# Side-chain changes in a minibinder against a Clostridium DUF1659 protein

The surface covered by the binder lay mainly along one helix of the target, a DUF1659 domain-containing protein from Clostridium. That helix presented a largely nonpolar face of alanine, valine and methionine, bordered by a strand and a more polar loop. All structures and binding outcomes described here came from computational prediction, and none was measured in an experiment.

Target sequence, possibly one domain of the full protein: MAVTADMVKKSLILEYVVGTDDEGKDVLGSQRFSKIKTAATDDALNAVAQAMAPVLKNGLLYVKKEEDSVLG

Starting sequence of the 93-residue binder: DQLLIIILPPAKGEPPDKKFVRLEILLSKDAKVFAILRFRDLIFVFYLASENRVGVVVFDKNGNQIFRKEVNADGGAKKFTKAVKDLVKKIKQ

Structure prediction before any mutation:
């Protein structure tokens, strides 16, 4: 019997600059949006990120996804 | 078309007895909501109108629709950036 993976959770993480440290390096903040439907494509997640970027006062650096699956 | 009704509890940090927010969205029958995001006093509802079309509906904290736009996901997503930037400017007045 083959092992399958069933995705059960998807989150979108937006990372952005919130400041600089004493050495001039960027300090990052993040905002996590949990409970995104697992059927959402990467293009759909990017569309979310592009819509949210203006609301995130500072420049958006990374758009990340996080996916949890159950093995069976 | 379908009329989608979404009932949201009060935001984190608000009194638990504050009224739930009721959102109404008119969508095509094949459309599917895939994300609901609360940020500041705004509520963003994202939906797939079809395989390659993504929409957003924005509501204020009381559930009034204040913005809606639909784009092609594979090349039109940056149009959301401009549209929401313009919306935020208007609200700050």
């Amino acid at each position: 019997m083959a092992v399958t993976a069933d995705m059960v959770k998807k989150s979108l993480i937006l990372e952005y600059v919130v400041g600089t440290d004493d050495e001039g390096k960027d300090v990052l903040g993040s905002q996590r949006f949990s409970k995104i439907k697992t059927a959402a494509t990467d293009d759909a997640l990017n569309a979310v990120a592009q819509a949210m970027a203006p609301v995130l006062k500072n420049g958006l650096l990374y758009v990340k996804k996080e996916e949890d699956s159950v093995l069976g | 078309d379908q009329l989608l009704i979404i009932i949201l509890p009060p935001a984190k940090g608000e009194p638990p007895d504050k009224k739930f927010v009721r959102l109404e969205i008119l969508l095509s029958k094949d459309a599917k909501v895939f994300a609901i995001l609360r940020f500041r006093d705004l509520i963003f509802v994202f939906y797939l109108a079809s395989e390659n079309r993504v929409g957003v509906v924005v509501f204020d904290k009381n559930g009034n629709q204040i913005f809606r736009k639909e784009v092609n996901a594979d090349g039109g997503a940056k149009k959301f950036t401009k549209a929401v930037k313009d919306l935020v400017k208007k609200i700050k007045q």

In each round, a single change was made to the reference, meaning the best design up to that point, and the variant was compared with it. The starting design served as the first reference.

1. Binder Asp74, a loop residue that only grazed Asp43 of the target helix, was changed to Ile. The change was predicted to be advantageous, and the variant became the reference. Ile74 rested more fully against target Asp43. Removing a negative charge beside another probably eased repulsion, while the branched side chain may have added useful packing.

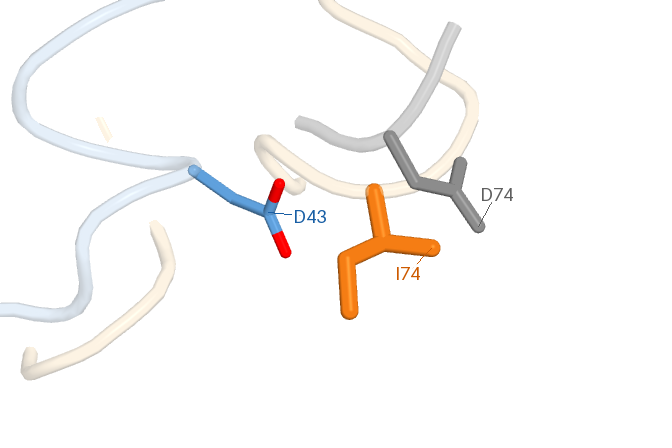
Binder Asp74 to Ile beside target Asp43, with the old side chain in gray, the new one in orange and the target residue in blue. Throughout, dashed lines are the polar contacts of just the one model drawn; some don't hold up in repeat predictions, and the text doesn't count them.

2. Lys32 to Asp reversed a charge in the binder's third strand, where the lysine lay against Lys37 of the target loop. The effect was predicted to be neutral, and Lys32 was kept. Asp32 preserved the contact and formed a salt bridge with target Lys37. Such pairs often yield little because both charges must shed water, which may have been the case here.

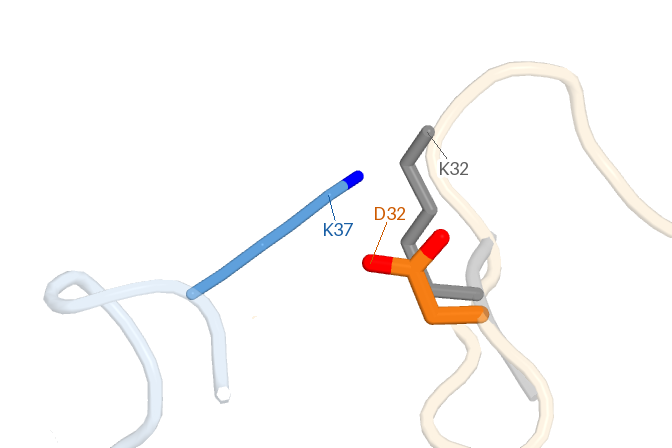
Binder Lys32 to Asp, shown with target Lys37.

3. Binder Leu37, also in the third strand, touched target Met52 and Val55 and was changed to Lys. This was predicted to be tolerated, without improving on the reference. The lysine lost Met52, kept Val55 and hydrogen-bonded to target Gln31. Elsewhere, binder Phe46 reached target Val55, and binder Lys85 parted from target Pro54. The lysine's hydrocarbon stem plausibly stood in for leucine while its tip found a polar partner.

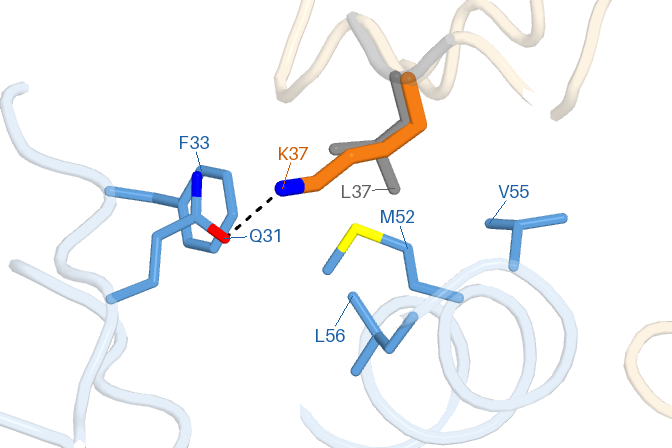
Binder Leu37 to Lys among target Gln31, Phe33, Met52, Val55 and Leu56.

4. Ala73 to Phe altered a binder loop residue that sat against Asp43 and Ala44 of the target helix. The change was computed to be strongly unfavorable and was dropped. The model could no longer place the binder with confidence, so no new contacts could be assigned. The loop probably approached the helix too closely to admit an aromatic ring.

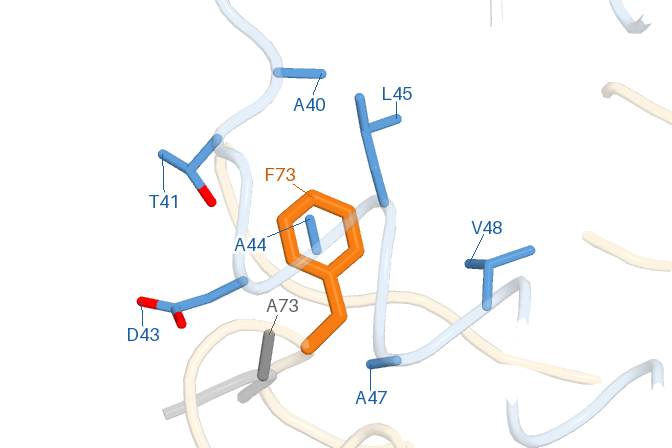
Binder Ala73 to Phe, overlaid on the reference pose near target Thr41, Asp43, Ala44 and Ala47.

5. Binder Phe46, in the fourth strand, covered target Val48, Ala51 and Met52 and was changed to Met. By the model, this variant was far less likely to bind, and Phe46 stayed. No reliable arrangement of the complex emerged. Although methionine is also nonpolar, its flexible chain presumably could not replace a broad, rigid ring across this part of the helix.

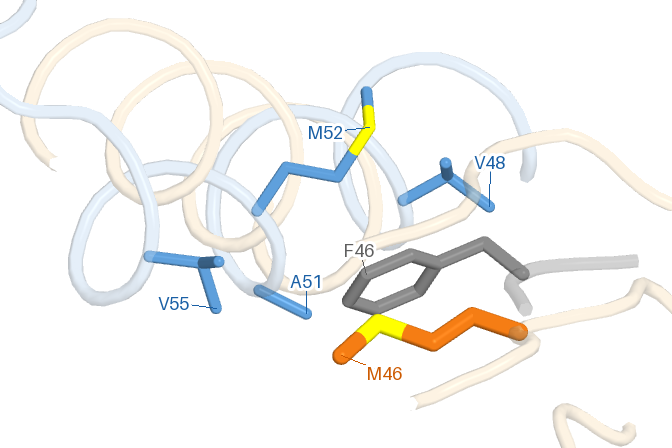
Binder Phe46 to Met, superimposed on the reference pose with target Val48, Ala51, Met52 and Val55.

6. Asp30 to Asn removed a charge from a binder loop residue that made a backbone hydrogen bond to target Lys37. The change was predicted to be deleterious and was not kept. Asn30 had no consistent contact with the target, and binder Lys32 also lost its contact with target Lys37. The negative charge may have helped hold this edge of the binder near the target's lysine.

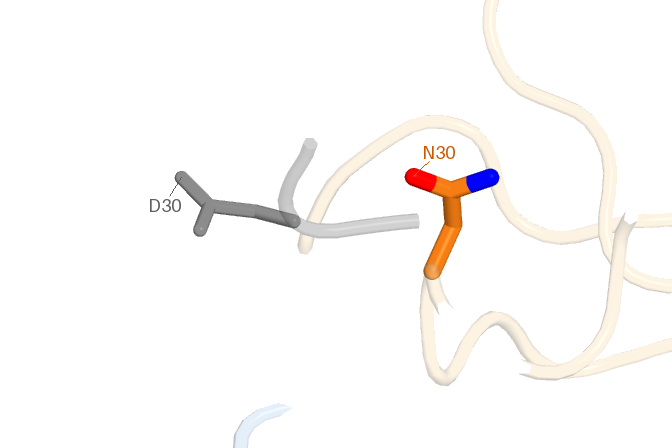
Binder Asp30 to Asn, with the earlier binder superimposed on the new pose and no target residue near enough to draw.

7. Binder Thr81, in the first helix, met target Gln50 and Ala51 and was changed to Phe. The result was predicted to be severely damaging, so the reference stood. The variant's position on the target was uncertain. A likely reason was that the two helices lay close enough here to fit threonine but not a much larger side chain.

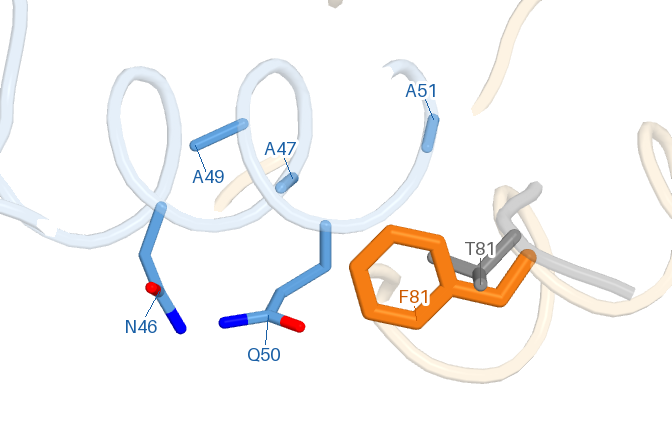
Binder Thr81 to Phe, overlaid on the reference pose near target Ala47, Gln50 and Ala51.

8. Val84 to Phe was made about one turn along the same binder helix, where the valine touched target Ala51. This was computed to be highly unfavorable, and Val84 was retained. The model gave no dependable placement for the variant. As at position 81, the added bulk may have kept the helices from settling together.

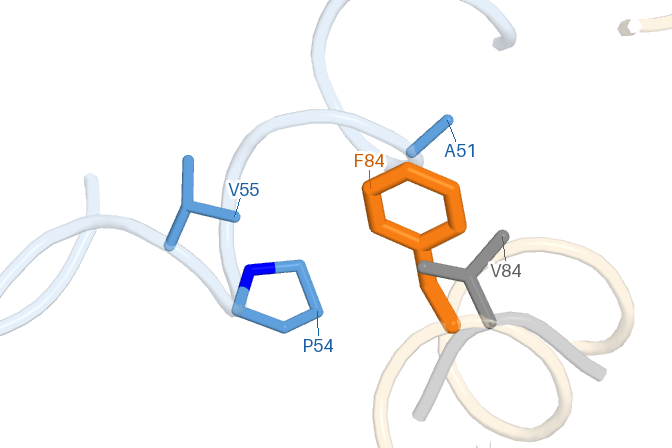
Binder Val84 to Phe, shown with target Ala51, Pro54 and Val55.

9. Binder Phe44, a fourth-strand residue resting on target Val55, was changed to Met. The variant was much less likely to bind, by the model, and was set aside. Met44 still touched Val55, while binder Leu37 exchanged its contact with target Val55 for one with target Phe33. These modest shifts did not fully explain so large an effect, though the ring may have organized the surrounding nonpolar side chains.

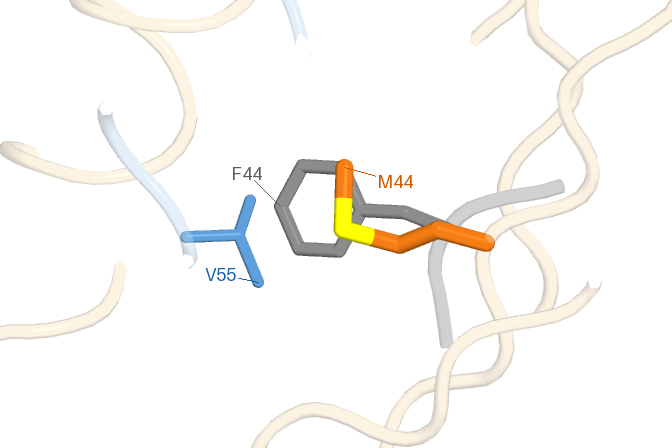
Binder Phe44 to Met beside target Val55.

10. Asn52 to His replaced a binder loop residue that lay against target Thr41 and hydrogen-bonded to it. The change was predicted to be strongly deleterious and was discarded. His52 lacked the hydrogen bond and merely brushed target Thr41 and Ala44, although binder Phe80 gained contact with target Ala47. The larger ring probably could not position a polar group where the short amide had.

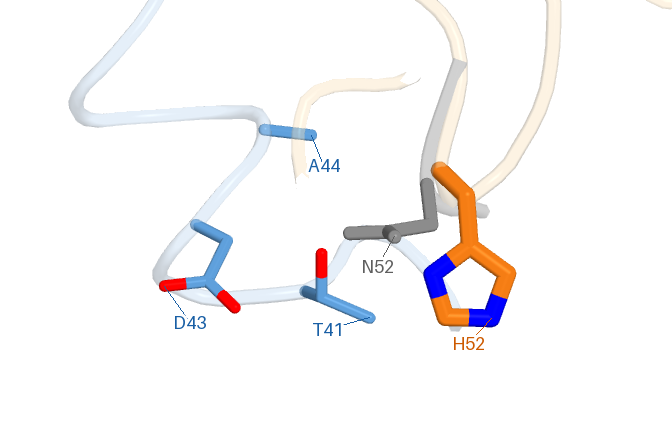
Binder Asn52 to His with target Thr41, Asp43 and Ala44.

11. Binder Arg38, a third-strand residue with no persistent target contact, was changed to Met. The outcome was predicted to be neutral, leaving the reference as it was. Met38 likewise stayed clear of the target. Side chains alternate between the two faces of a strand, so this one probably pointed away while binder Leu37 and Phe39 faced the interface.

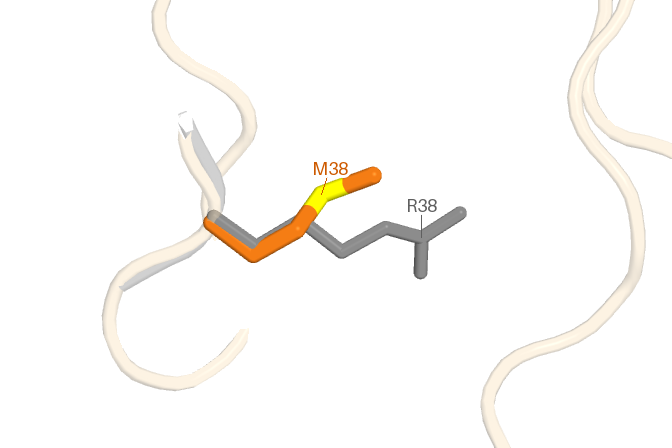
Binder Arg38 to Met, with no target residue close enough to be shown.

12. Phe44 to Asn returned to the binder ring that contacted target Val55. The change was computed to be very unfavorable, and the phenylalanine remained. No well-defined complex was obtained. A short polar amide was presumably a poor partner for valine, and together with round 9 the result suggested a need for the ring's size and shape as well as its nonpolar character.

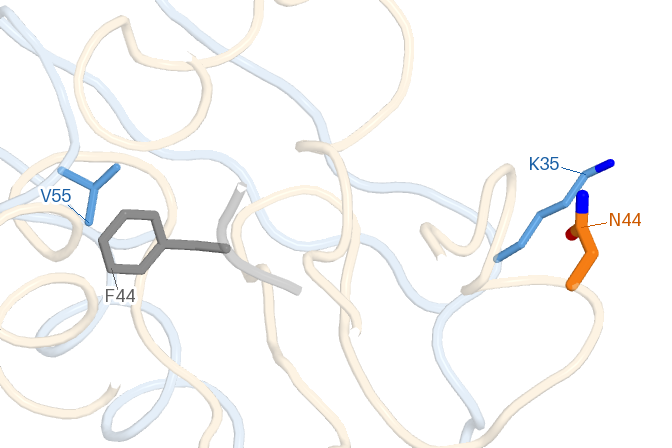
Binder Phe44 to Asn, laid over the reference pose with target Lys35 and Val55.

13. Binder Val54, in the fifth strand, sat against target Ala44 and was changed to Asp. This was predicted to be highly damaging and was not carried forward. The model did not settle on a position for the binder. Burying a carboxylate against a nonpolar stretch of helix was probably costly, and nearby target Asp43 may have added repulsion.

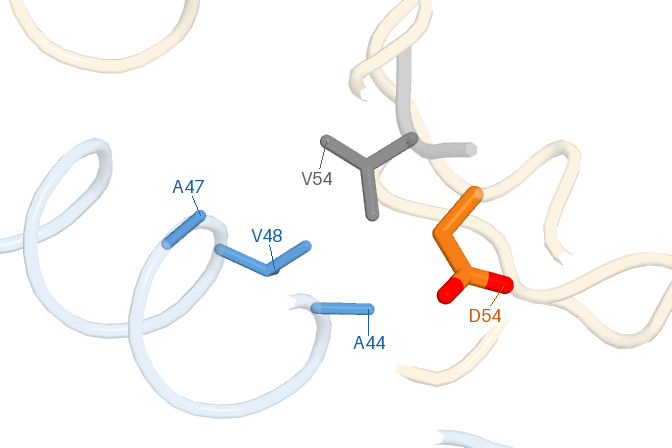
Binder Val54 to Asp near target Ala44, Ala47 and Val48.

14. Phe34 to Ile was made in the binder's third strand, where the ring touched target Leu12, Phe33, Ile36, Val48 and Met52. The change was predicted to be beneficial and joined Ile74 in the reference. Ile34 touched only target Ile36 and Val48, while binder Glu51 gained contact with target Thr41. The contacts alone did not explain the gain, but a smaller nonpolar side chain may have let the binder sit better against the target loop.

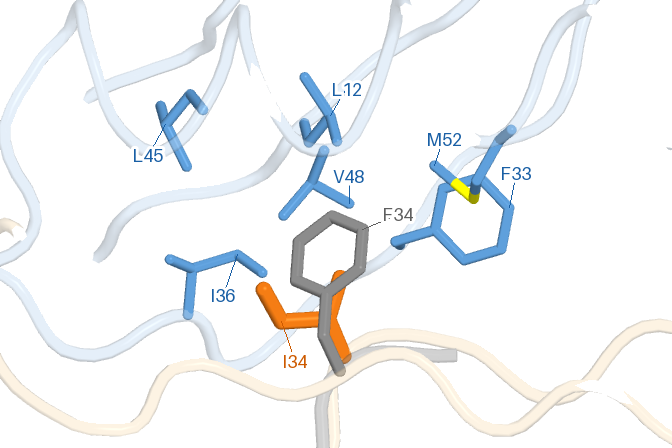
Binder Phe34 to Ile among target Leu12, Phe33, Ile36, Val48 and Met52.

15. Binder Phe80, in the first helix, lay over target Ala47 and Ala51 and was changed to Asn. By the model, binding became far less likely, and Phe80 was kept. The variant could not be positioned reliably. The two alanines offered a shallow nonpolar patch that a ring could cover, and a small polar residue probably left it poorly filled.

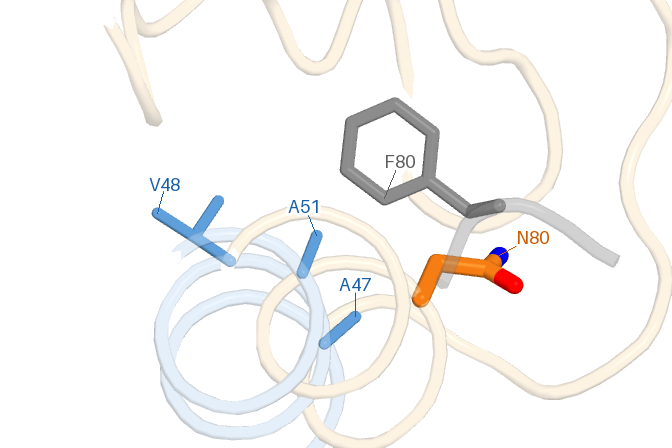
Binder Phe80 to Asn, superimposed on the reference pose with target Ala47, Val48 and Ala51.

16. Phe46 to Lys revisited the binder's fourth-strand contact with target Val48, Ala51 and Met52. The change was predicted to be severely deleterious, and the reference was unchanged. The modelled complex was too uncertain to show contacts. As with methionine, loss of the ring was the likely cause, perhaps compounded here by a charge in nonpolar surroundings.

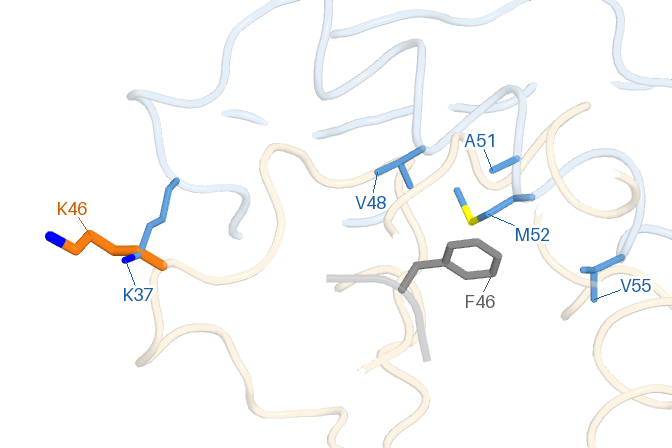
Binder Phe46 to Lys, overlaid on the reference pose near target Val48, Ala51, Met52 and Val55.

17. Binder Lys32, in the third strand, was changed to Gln. In the current reference, this lysine touched target Lys37 and hydrogen-bonded to the backbone of target Lys35. The change was computed to be favorable and was adopted. Gln32 hydrogen-bonded to the target backbone at both Lys35 and Lys37 and lay against target Ile36 and Lys37, although binder Leu48 lost contact with the latter. An amide can both donate and accept hydrogen bonds, which probably suited this backbone better than either lysine or aspartate.

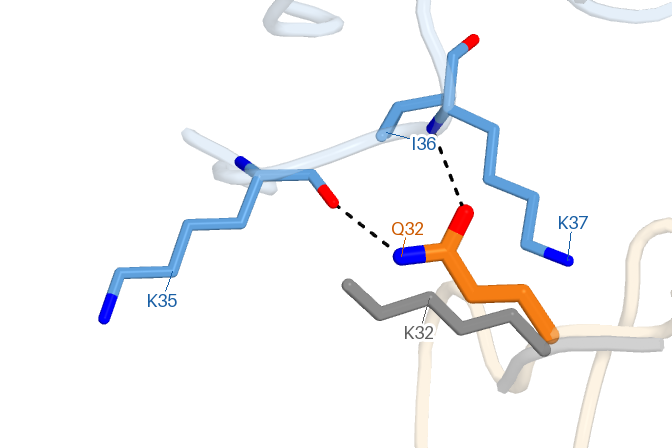
Binder Lys32 to Gln beside target Lys35, Ile36 and Lys37.

The best design overall combined Asp74 to Ile, Phe34 to Ile and Lys32 to Gln. By the model, it was far more likely to bind than the starting design, and its interface was predicted with confidence.

Final binder sequence: DQLLIIILPPAKGEPPDKKFVRLEILLSKDAQVIAILRFRDLIFVFYLASENRVGVVVFDKNGNQIFRKEVNAIGGAKKFTKAVKDLVKKIKQ

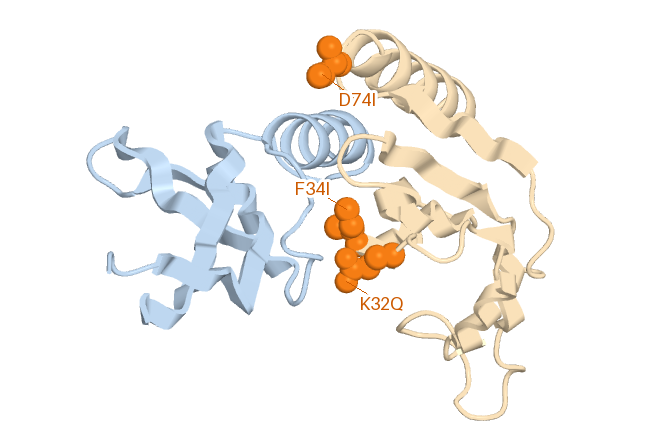
The whole final complex, with the target in pale blue, the binder in pale orange and the side chains that differ from the start as orange spheres.

Taken together, the predictions favored a closely fitted nonpolar surface over the target helix. Binder Phe46 covered target Val48, Ala51 and Met52, binder Phe80 covered target Ala47 and Ala51, and binder Phe44 met target Val55. Around these rings, compact side chains were preferred at binder Ala73, Thr81 and Val84, along with a nonpolar one at Val54. Isoleucine was favored over phenylalanine at binder position 34, even though it touched less of the target.

At the rim, the predictions favored well-placed hydrogen bonds, from binder Gln32 to the target backbone at Lys35 and Lys37 and from binder Asn52 to target Thr41. They also favored keeping the acidic binder Asp30 near target Lys37, and placing the nonpolar Ile74 rather than an acid beside target Asp43. Binder positions 37 and 38 each tolerated the one alternative tried, and a salt bridge from position 32 brought no predicted gain. The changes to avoid, by the model, were flexible or polar substitutes for the three central rings, added bulk where the binder closely approached the helix, a negative charge at position 54, and loss of the hydrogen bonds to the target loop.